Antibody substitutions against a CsbD-like protein

A leucine near the start of a helix, with charged glutamates close by, offers a hydrophobic foothold on this target, a CsbD-like domain-containing protein from Rhodoferax sp. TH121. The binder is an antibody Fv, numbered sequentially along each chain. All structures and binding changes here are computed, and none is measured.

Target: MKDAARYWALVESNWKQLAGQAKAQWGKFTDEELTAIAGRREQFMGKLQEHYALSTLEVERQMAQWARKASEPWFKKPPEKDTPS

Starting design: VH: QVQLVQSGAEVKKPGSSVKVSCKASGGTFSDFIYSWVRQAPGQGLEWMGGILPIFDTTNYAQKFQGRVTITADESTSTAYMELSSLRSEDTAVYYCARNVGEPDDSSSSSGGLGYIWGQGTTVTVSS VL: QSALTQPASVSASPGQSITISCTGTSSDVERYEYVSWYQQHPGKAPKLLIFDVSKRPSGVSHRFSGSKSGNTASLTISGLQAEDEADYYCASDDYKKGDVFGTGTKVTVL

This is the structural model for those sequences.
């Protein structure tokens, strides 16, 4: 099982590069909200539920699928960037 | 295309358990929601619960809480539903369903609870 | 936390249009942003017709359309055909309790 926490760790570490893609995916976010979230998974999830009125399972599904796609460039390389070291 | 193939019909005695399988083929498995829906003879559709395998996260209908267990095996791309303490009113066709139809669908669309459905599994509870 | 209410049956002649309503017992209209509709012929698995209120999956006829007003979603079948005779269910996501189905509507083509 791939660890979905690893996908989101890469998202958080690269948030400046990825926040614009998140806004394109979920257009109800403002730039101010995305900056304040700073890539933190739980804060992003809470705002996603607030904006879209989605169930917990569906919010988690959307986040996991997006984070995996956003992280693909890093996972197709050797995993030396998987955690800060 | 993605298909959901369920295990065969079961005849069970009251008080026993049944475990129905749902094998997904033709795509990725882990980041979709797999729901279980049942239908008693002549009755409507009843949602029992669902699982998101990538996080092993489940949600159960309150009616089935404590009797239903939904699991997934990523290595075989198979979801399972186990219903315990069977009664005659549990006689039904049990369906699995996956949300989102396309493997590369946008993550912003729910796709309904059942974009793709299994063929159904008949469970008969009789003494 | 209540089932979605649908009419028990609707009938019409070939070529006519029908509308099936799906109403929550709650007045929280935000919970109905993600309504789906399913068609079920006897002895077969349900088939998705409409998701996210009004979107059609690939391969579903344009005769099927969905809409929402307040806490009521509607499925419209235009140009009714004999093969449309089936049971129809709405479903929506109750974000606290999971998904819930409507009570079902039998459509009869006269």
């Amino acid at each position: 099982m791939k660890d979905a926490a690893r996908y989101w760790a890469l998202v958080e570490s690269n948030w400046k590069q990825l926040a614009g893609q998140a806004k394109a995916q979920w257009g109800k976010f403002t730039d101010e909200e995305l900056t304040a979230i700073a890539g933190r998974r739980e804060q992003f999830m809470g705002k996603l539920q607030e904006h879209y009125a989605l169930s917990t399972l569906e919010v988690e599904r959307q986040m996991a699928q997006w984070a995996r796609k956003a992280s693909e460039p890093w996972f197709k390389k050797p995993p030396e960037k998987d955690t800060p070291s | 295309q993605v298909q959901l193939v369920q295990s065969g019909a079961e005849v069970k005695k009251p008080g026993s358990s049944v475990k129905v399988s749902c094998k997904a083929s033709g795509g990725t498995f882990s980041d979709f929601i797999y729901s279980w829906v049942r239908q008693a003879p002549g009755q409507g559709l009843e949602w029992m619960g669902g699982i998101l395998p990538i996080f092993d996260t489940t949600n159960y209908a309150q009616k089935f809480q404590g009797r239903v267990t939904i699991t997934a095996d990523e290595s075989t791309s198979t979801a399972y539903m186990e219903l315990s303490s069977l009664r005659s009113e549990d006689t039904a066709v049990y369906y699995c369903a996956r949300n989102v139809g396309e493997p590369d669908d946008s993550s912003s669309s729910s796709g309904g609870l059942g974009y793709i459905w299994g063929q159904g599994t008949t469970v008969t509870v009789s003494s | 936390q209540s089932a979605l209410t649908q009419p028990a049956s609707v009938s019409a002649s070939p070529g006519q249009s029908i509308t099936i309503s799906c109403t929550g017992t709650s007045s929280d209209v935000e919970r109905y942003e993600y309504v789906s509709w399913y068609q079920q012929h006897p002895g077969k698995a349900p088939k998705l017709l409409i998701f996210d209120v009004s979107k059609r999956p690939s391969g579903v006829s344009h005769r099927f359309s969905g809409s929402k007003s307040g806490n009521t979603a509607s499925l419209t079948i235009s140009g009714l055909q004999a093969e449309d005779e089936a049971d129809y269910y709405c479903a929506s996501d109750d974000y606290k309790k999971g998904d819930v189905f409507g009570t079902g509507t039998k459509v009869t083509v006269l």

Initially the heavy chain lies along the target helix from Leu57 to Arg68, while the light chain meets the preceding loop, Tyr52 to Ser55. Each trial modifies the incumbent, the best design so far.

Trial 1 makes heavy-chain L52F in CDR-H2, where leucine packs against target Glu60 and Arg61. Predicted affinity is essentially unchanged, and the incumbent stays. The ring also reaches target Ala64, but heavy-chain Ile54 loses that contact, so the exchange may simply cancel.

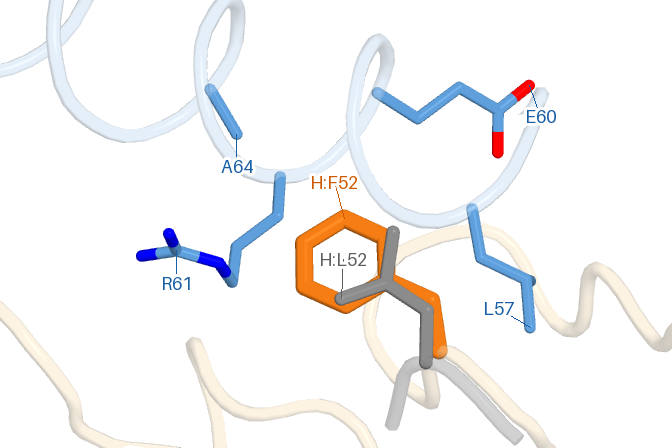
Heavy-chain L52F beside Glu60, Arg61 and Ala64, with the old side chain gray, the new one orange and target residues blue. Throughout, dashed lines are the polar contacts of just the one model drawn; the description keeps to bonds found in a majority of the models.

Trial 2 combines heavy-chain G50R, L52F and S109T. Gly50 grazes target Leu57, Leu52 packs as before, and Ser109 makes a backbone hydrogen bond to target Arg61. Predicted affinity falls. No reliable pose emerges; since L52F alone is neutral, crowding by the arginine is one plausible cause.

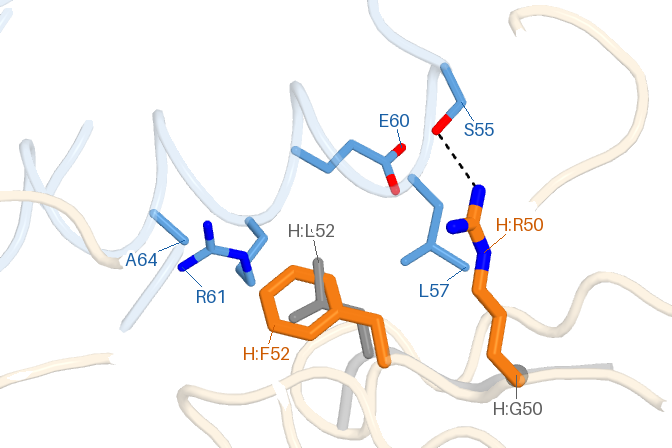
Heavy-chain L52F and G50R near target Leu57, Glu60 and Arg61.

Trial 3 makes heavy-chain F32D, T58D, N59R and N99F. Phe32 brushes target Arg61 and Gln65, Thr58 brushes Leu57, Asn59 packs on that leucine, and Asn99 hydrogen-bonds to Glu58. The result is a predicted loss. The pose is uncertain, though new charges beside a leucine and a forfeited hydrogen bond could both hurt.

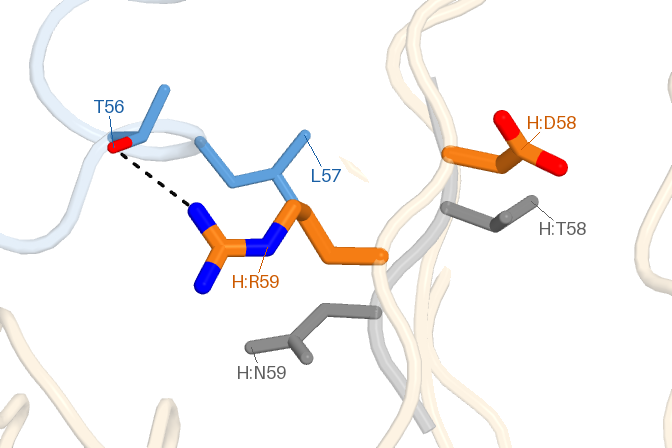
Heavy-chain N59R and T58D near target Thr56 and Leu57.

Trial 4 makes heavy-chain T57S, where threonine packs on target Leu57 and Glu60 and hydrogen-bonds to the latter. Predicted affinity rises, making this the incumbent. Serine keeps only the hydrogen bond, while light-chain Tyr95 picks up target Ala53. The local contacts do not explain the gain; a small resettling might.

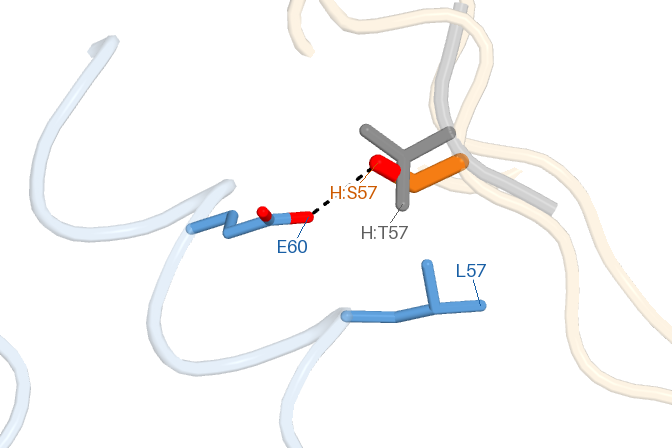
Heavy-chain T57S with target Leu57 and Glu60.

Trial 5 makes light-chain D94I, at a CDR-L3 position without steady target contact. It is predicted to strengthen binding and is kept. Isoleucine only skims target Leu54 and Ser55, but light-chain Tyr95 now packs on Glu50, and light-chain Lys96 meets Gln49 and pairs its backbone with Leu54. The benefit probably comes through these neighbors.

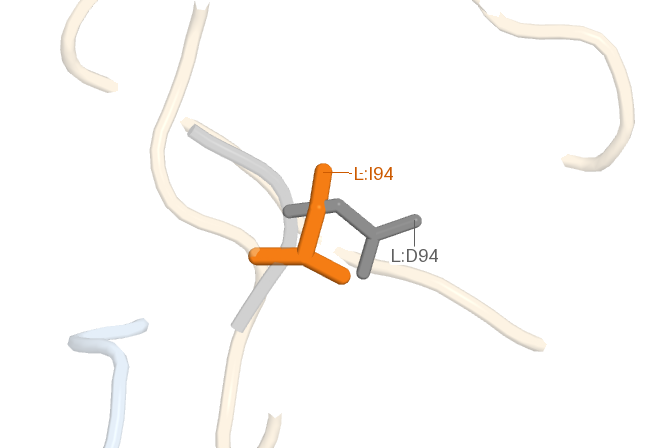
Light-chain D94I in close-up.

Trial 6 combines heavy-chain T58V with light-chain R31S and Y34E, whose old side chains respectively graze target Leu57, pack on Ala53 and pack on Leu54. Predicted affinity falls sharply, leaving no trustworthy pose. Removing the tyrosine ring from a hydrophobic partner is a likely contributor.

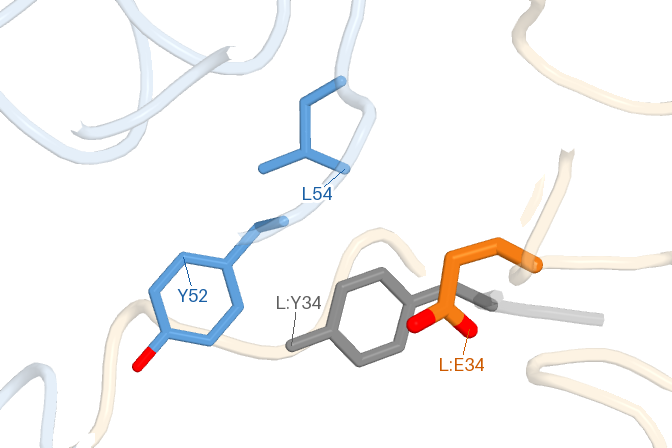
Light-chain Y34E beside target Tyr52 and Leu54.

Trial 7 makes heavy-chain S107G in CDR-H3, where serine by now lies against target Trp26 and Trp66. Predicted affinity holds level, so serine stays. Glycine makes no steady contact, suggesting that this packing contributes little.

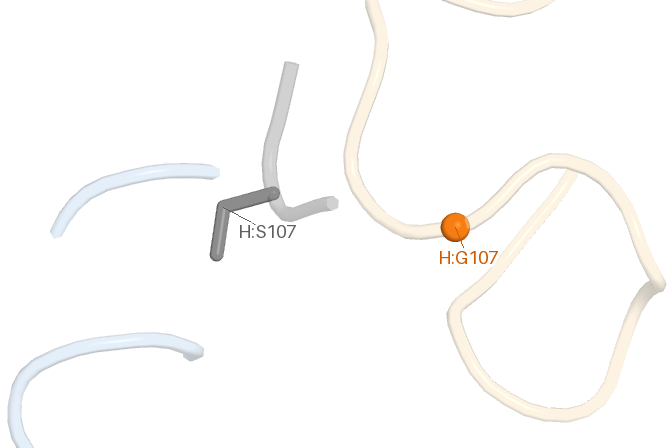
Heavy-chain S107G, with the old binder laid onto the new pose.

Trial 8 makes heavy-chain F55V and E102D plus light-chain Y95F. Phe55 packs on target Ala4, Arg41, Glu60 and Ala64; Glu102 has no steady partner; Tyr95 covers target Gln49, Glu50 and Ala53. Predicted affinity increases, and all three carry forward. Val55 retains only Glu60, Asp102 makes a backbone hydrogen bond to target Gln65, and Phe95 keeps the tyrosine's partners, so the hydroxyl seems dispensable. Heavy-chain Pro53 and Glu74 also engage target Lys2. The credit cannot be divided.

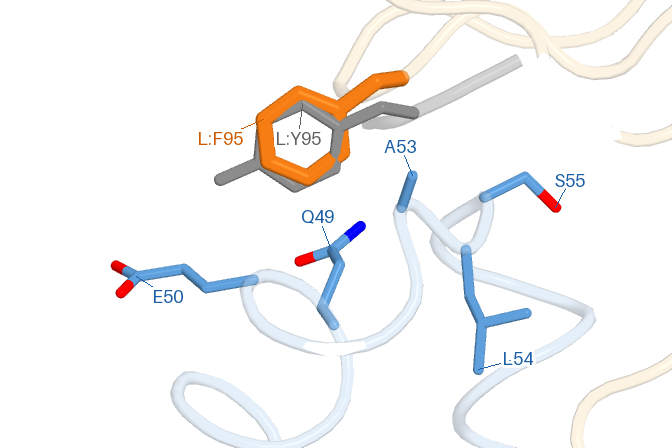
Light-chain Y95F with target Gln49, Glu50 and Ala53.

Trial 9 makes heavy-chain G50M and S110I plus light-chain F95V. Gly50 skims target Leu57, Ser110 rests on Glu58, and Phe95 covers Gln49, Glu50 and Ala53. By the model, this variant is less likely to bind. The pose shifts: Met50 packs on Leu57, Ile110 moves to target Gln25 and Gln62, and Val95 trades Glu50 for Leu54. Heavy-chain Ser57 loses its bond to Glu60, so added bulk may be displacing established contacts.

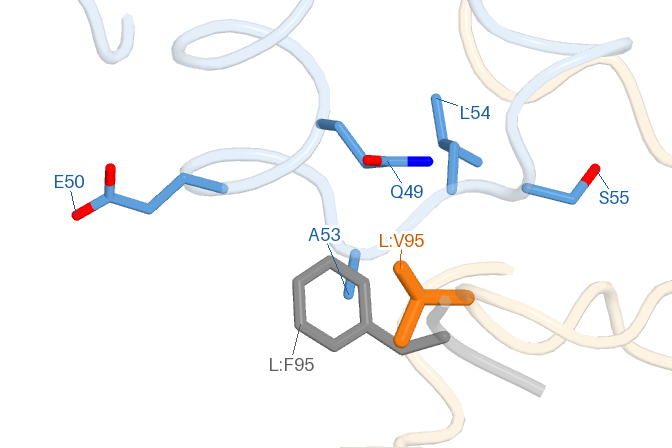
Light-chain F95V with target Gln49, Glu50, Ala53 and Leu54.

Trial 10 makes heavy-chain L52E and D102Y plus light-chain D93K. Leu52 packs on target Glu60 and Arg61, Asp102 bonds to Gln65, and Asp93 hydrogen-bonds to Ser55. A large predicted loss follows. Without a dependable pose, repulsion between the new glutamate and target Glu60 is only a candidate explanation.

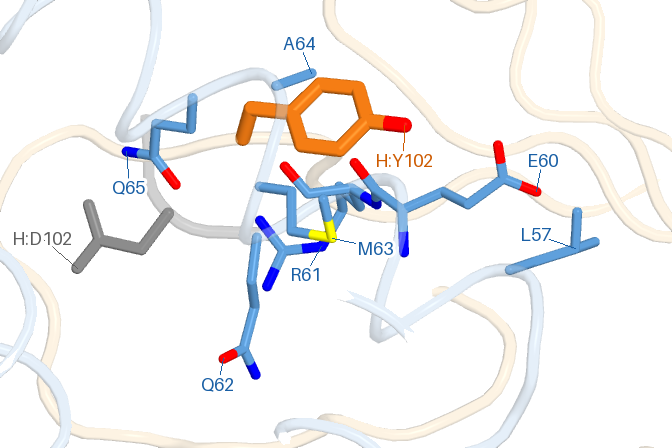
Heavy-chain D102Y laid onto the earlier pose, near target Arg61, Gln62 and Gln65.

Trial 11 makes heavy-chain S57V and S108P plus light-chain K97Q and D99N. Ser57 hydrogen-bonds to target Glu60, Ser108 makes a backbone bond to Gln62, and the light-chain pair has no steady contacts. This brings a predicted gain and a new incumbent. Val57 packs on target Leu57 and Glu60, Pro108 fits against Gln25, Trp26 and Gln62, and Gln97 pairs backbones with Thr56; Asn99 stays unengaged. Added packing and backbone pairing may together outweigh the lost bonds.

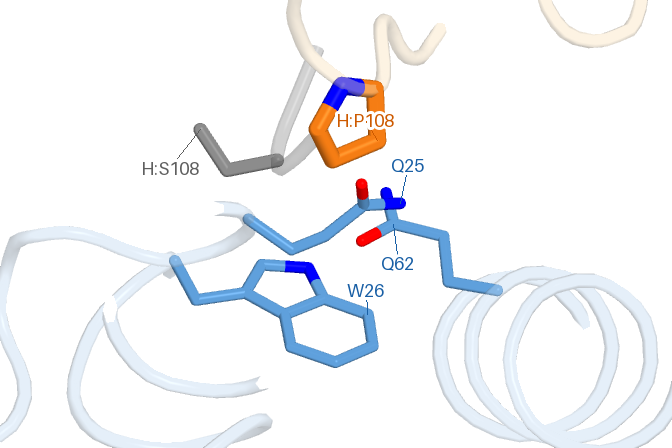
Heavy-chain S108P with target Gln25, Trp26 and Gln62, the old binder laid onto the new pose.

Trial 12 makes heavy-chain G26L, V57M and S110K plus light-chain D93Y. Gly26 has no steady partner, Val57 packs on target Leu57 and Glu60, Ser110 on Glu58, and Asp93 on Ser55, near Glu58's like charge. Predicted affinity decreases steeply. Met57 keeps valine's partners, Leu26 and Lys110 find none, and Tyr93 adds target Leu54. Light-chain Lys96 loses its backbone bonds, perhaps because the tyrosine disturbs CDR-L3.

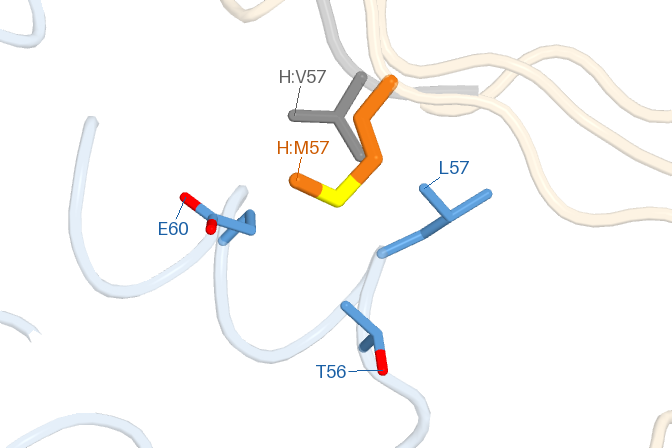
Heavy-chain V57M with target Thr56, Leu57 and Glu60.

Trial 13 makes heavy-chain G50V plus light-chain Y34L and Q97N. Gly50 grazes target Leu57, Tyr34 packs on Tyr52 and Leu54 while hydrogen-bonding to Tyr52's backbone, and Gln97 pairs with Thr56. The set is predicted to weaken binding greatly. Val50 packs on Leu57, but Leu34 and Asn97 both disengage, which probably loosens the light chain's hold.

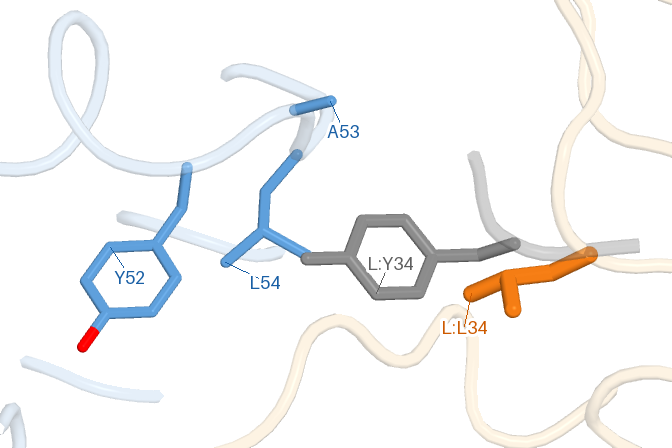
Light-chain Y34L beside target Tyr52, Ala53 and Leu54.

Trial 14 makes heavy-chain S109A, where serine makes a backbone hydrogen bond to target Arg61. Predicted affinity barely moves, and the incumbent stands. Alanine preserves the bond, which evidently needs no hydroxyl.

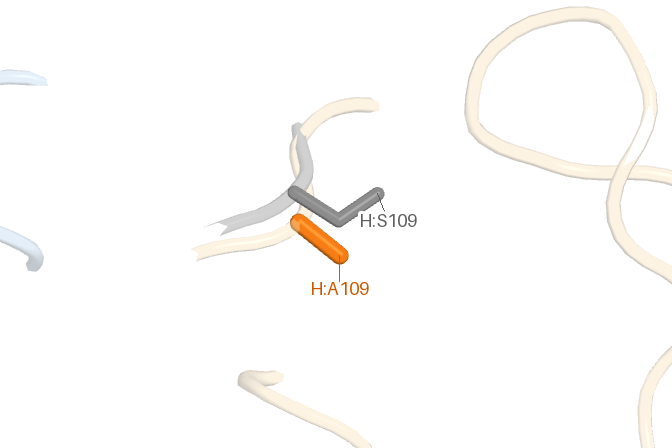
Heavy-chain S109A in close-up.

Trial 15 makes light-chain K96N. The lysine packs on target Gln49, forms a salt bridge with Glu50, and makes backbone bonds to Leu54 and Thr56. Predicted affinity falls heavily. Asparagine holds none of these, and light-chain Tyr34 and Phe95 also lose contacts. The long, positive side chain apparently anchors its whole loop.

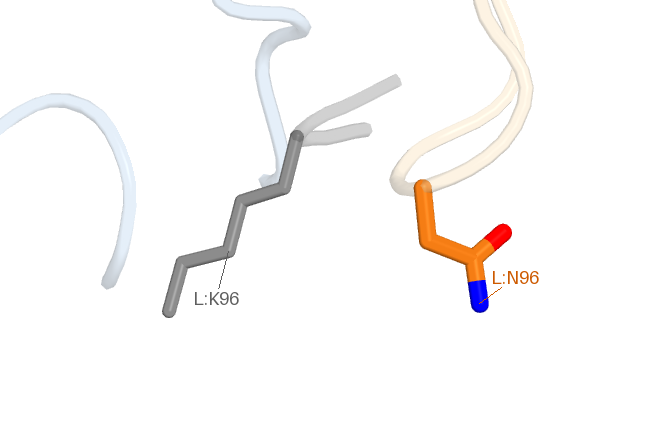
Light-chain K96N, with the old binder laid onto the new pose.

The best design comes from trial 11, with a confidently modelled interface and far higher predicted affinity than the start. It carries heavy-chain F55V, T57V, E102D and S108P, and light-chain D94I, Y95F, K97Q and D99N.

Final design: VH: QVQLVQSGAEVKKPGSSVKVSCKASGGTFSDFIYSWVRQAPGQGLEWMGGILPIVDVTNYAQKFQGRVTITADESTSTAYMELSSLRSEDTAVYYCARNVGDPDDSSPSSGGLGYIWGQGTTVTVSS VL: QSALTQPASVSASPGQSITISCTGTSSDVERYEYVSWYQQHPGKAPKLLIFDVSKRPSGVSHRFSGSKSGNTASLTISGLQAEDEADYYCASDIFKQGNVFGTGTKVTVL

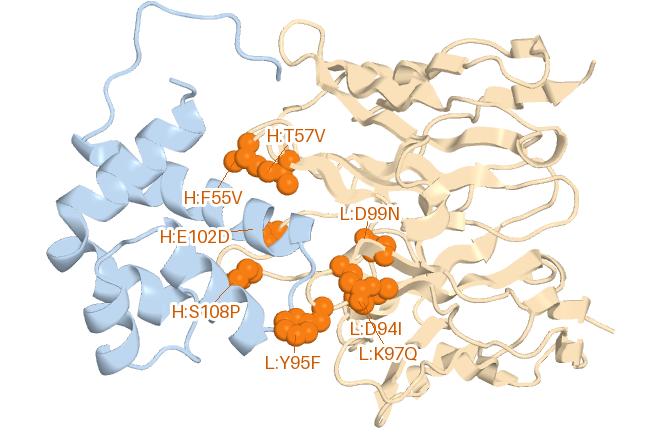
The final complex, target pale blue and binder pale orange, with side chains that differ from the start as orange spheres.

The predictions favor a light chain fitted closely to the target from Gln49 to Thr56. The clearest evidence supports lysine at 96, facing target Glu50, and isoleucine over aspartate at 94. An aromatic ring at 95, tyrosine at 34 and backbone pairing at 97 complete that grip. On the heavy chain, they favor modest hydrophobic side chains at 33, 52, 55 and 57 along target Leu57, Glu60 and Arg61, proline at 108 against Trp26, and aspartates at 31 and 102, which finally pair with Arg68 and Arg61. Above all, avoid losing light-chain Lys96. Enlarging heavy-chain Gly50 or Ser110, or replacing light-chain Tyr34 or Asp93, also accompanies predicted losses, though always alongside other substitutions.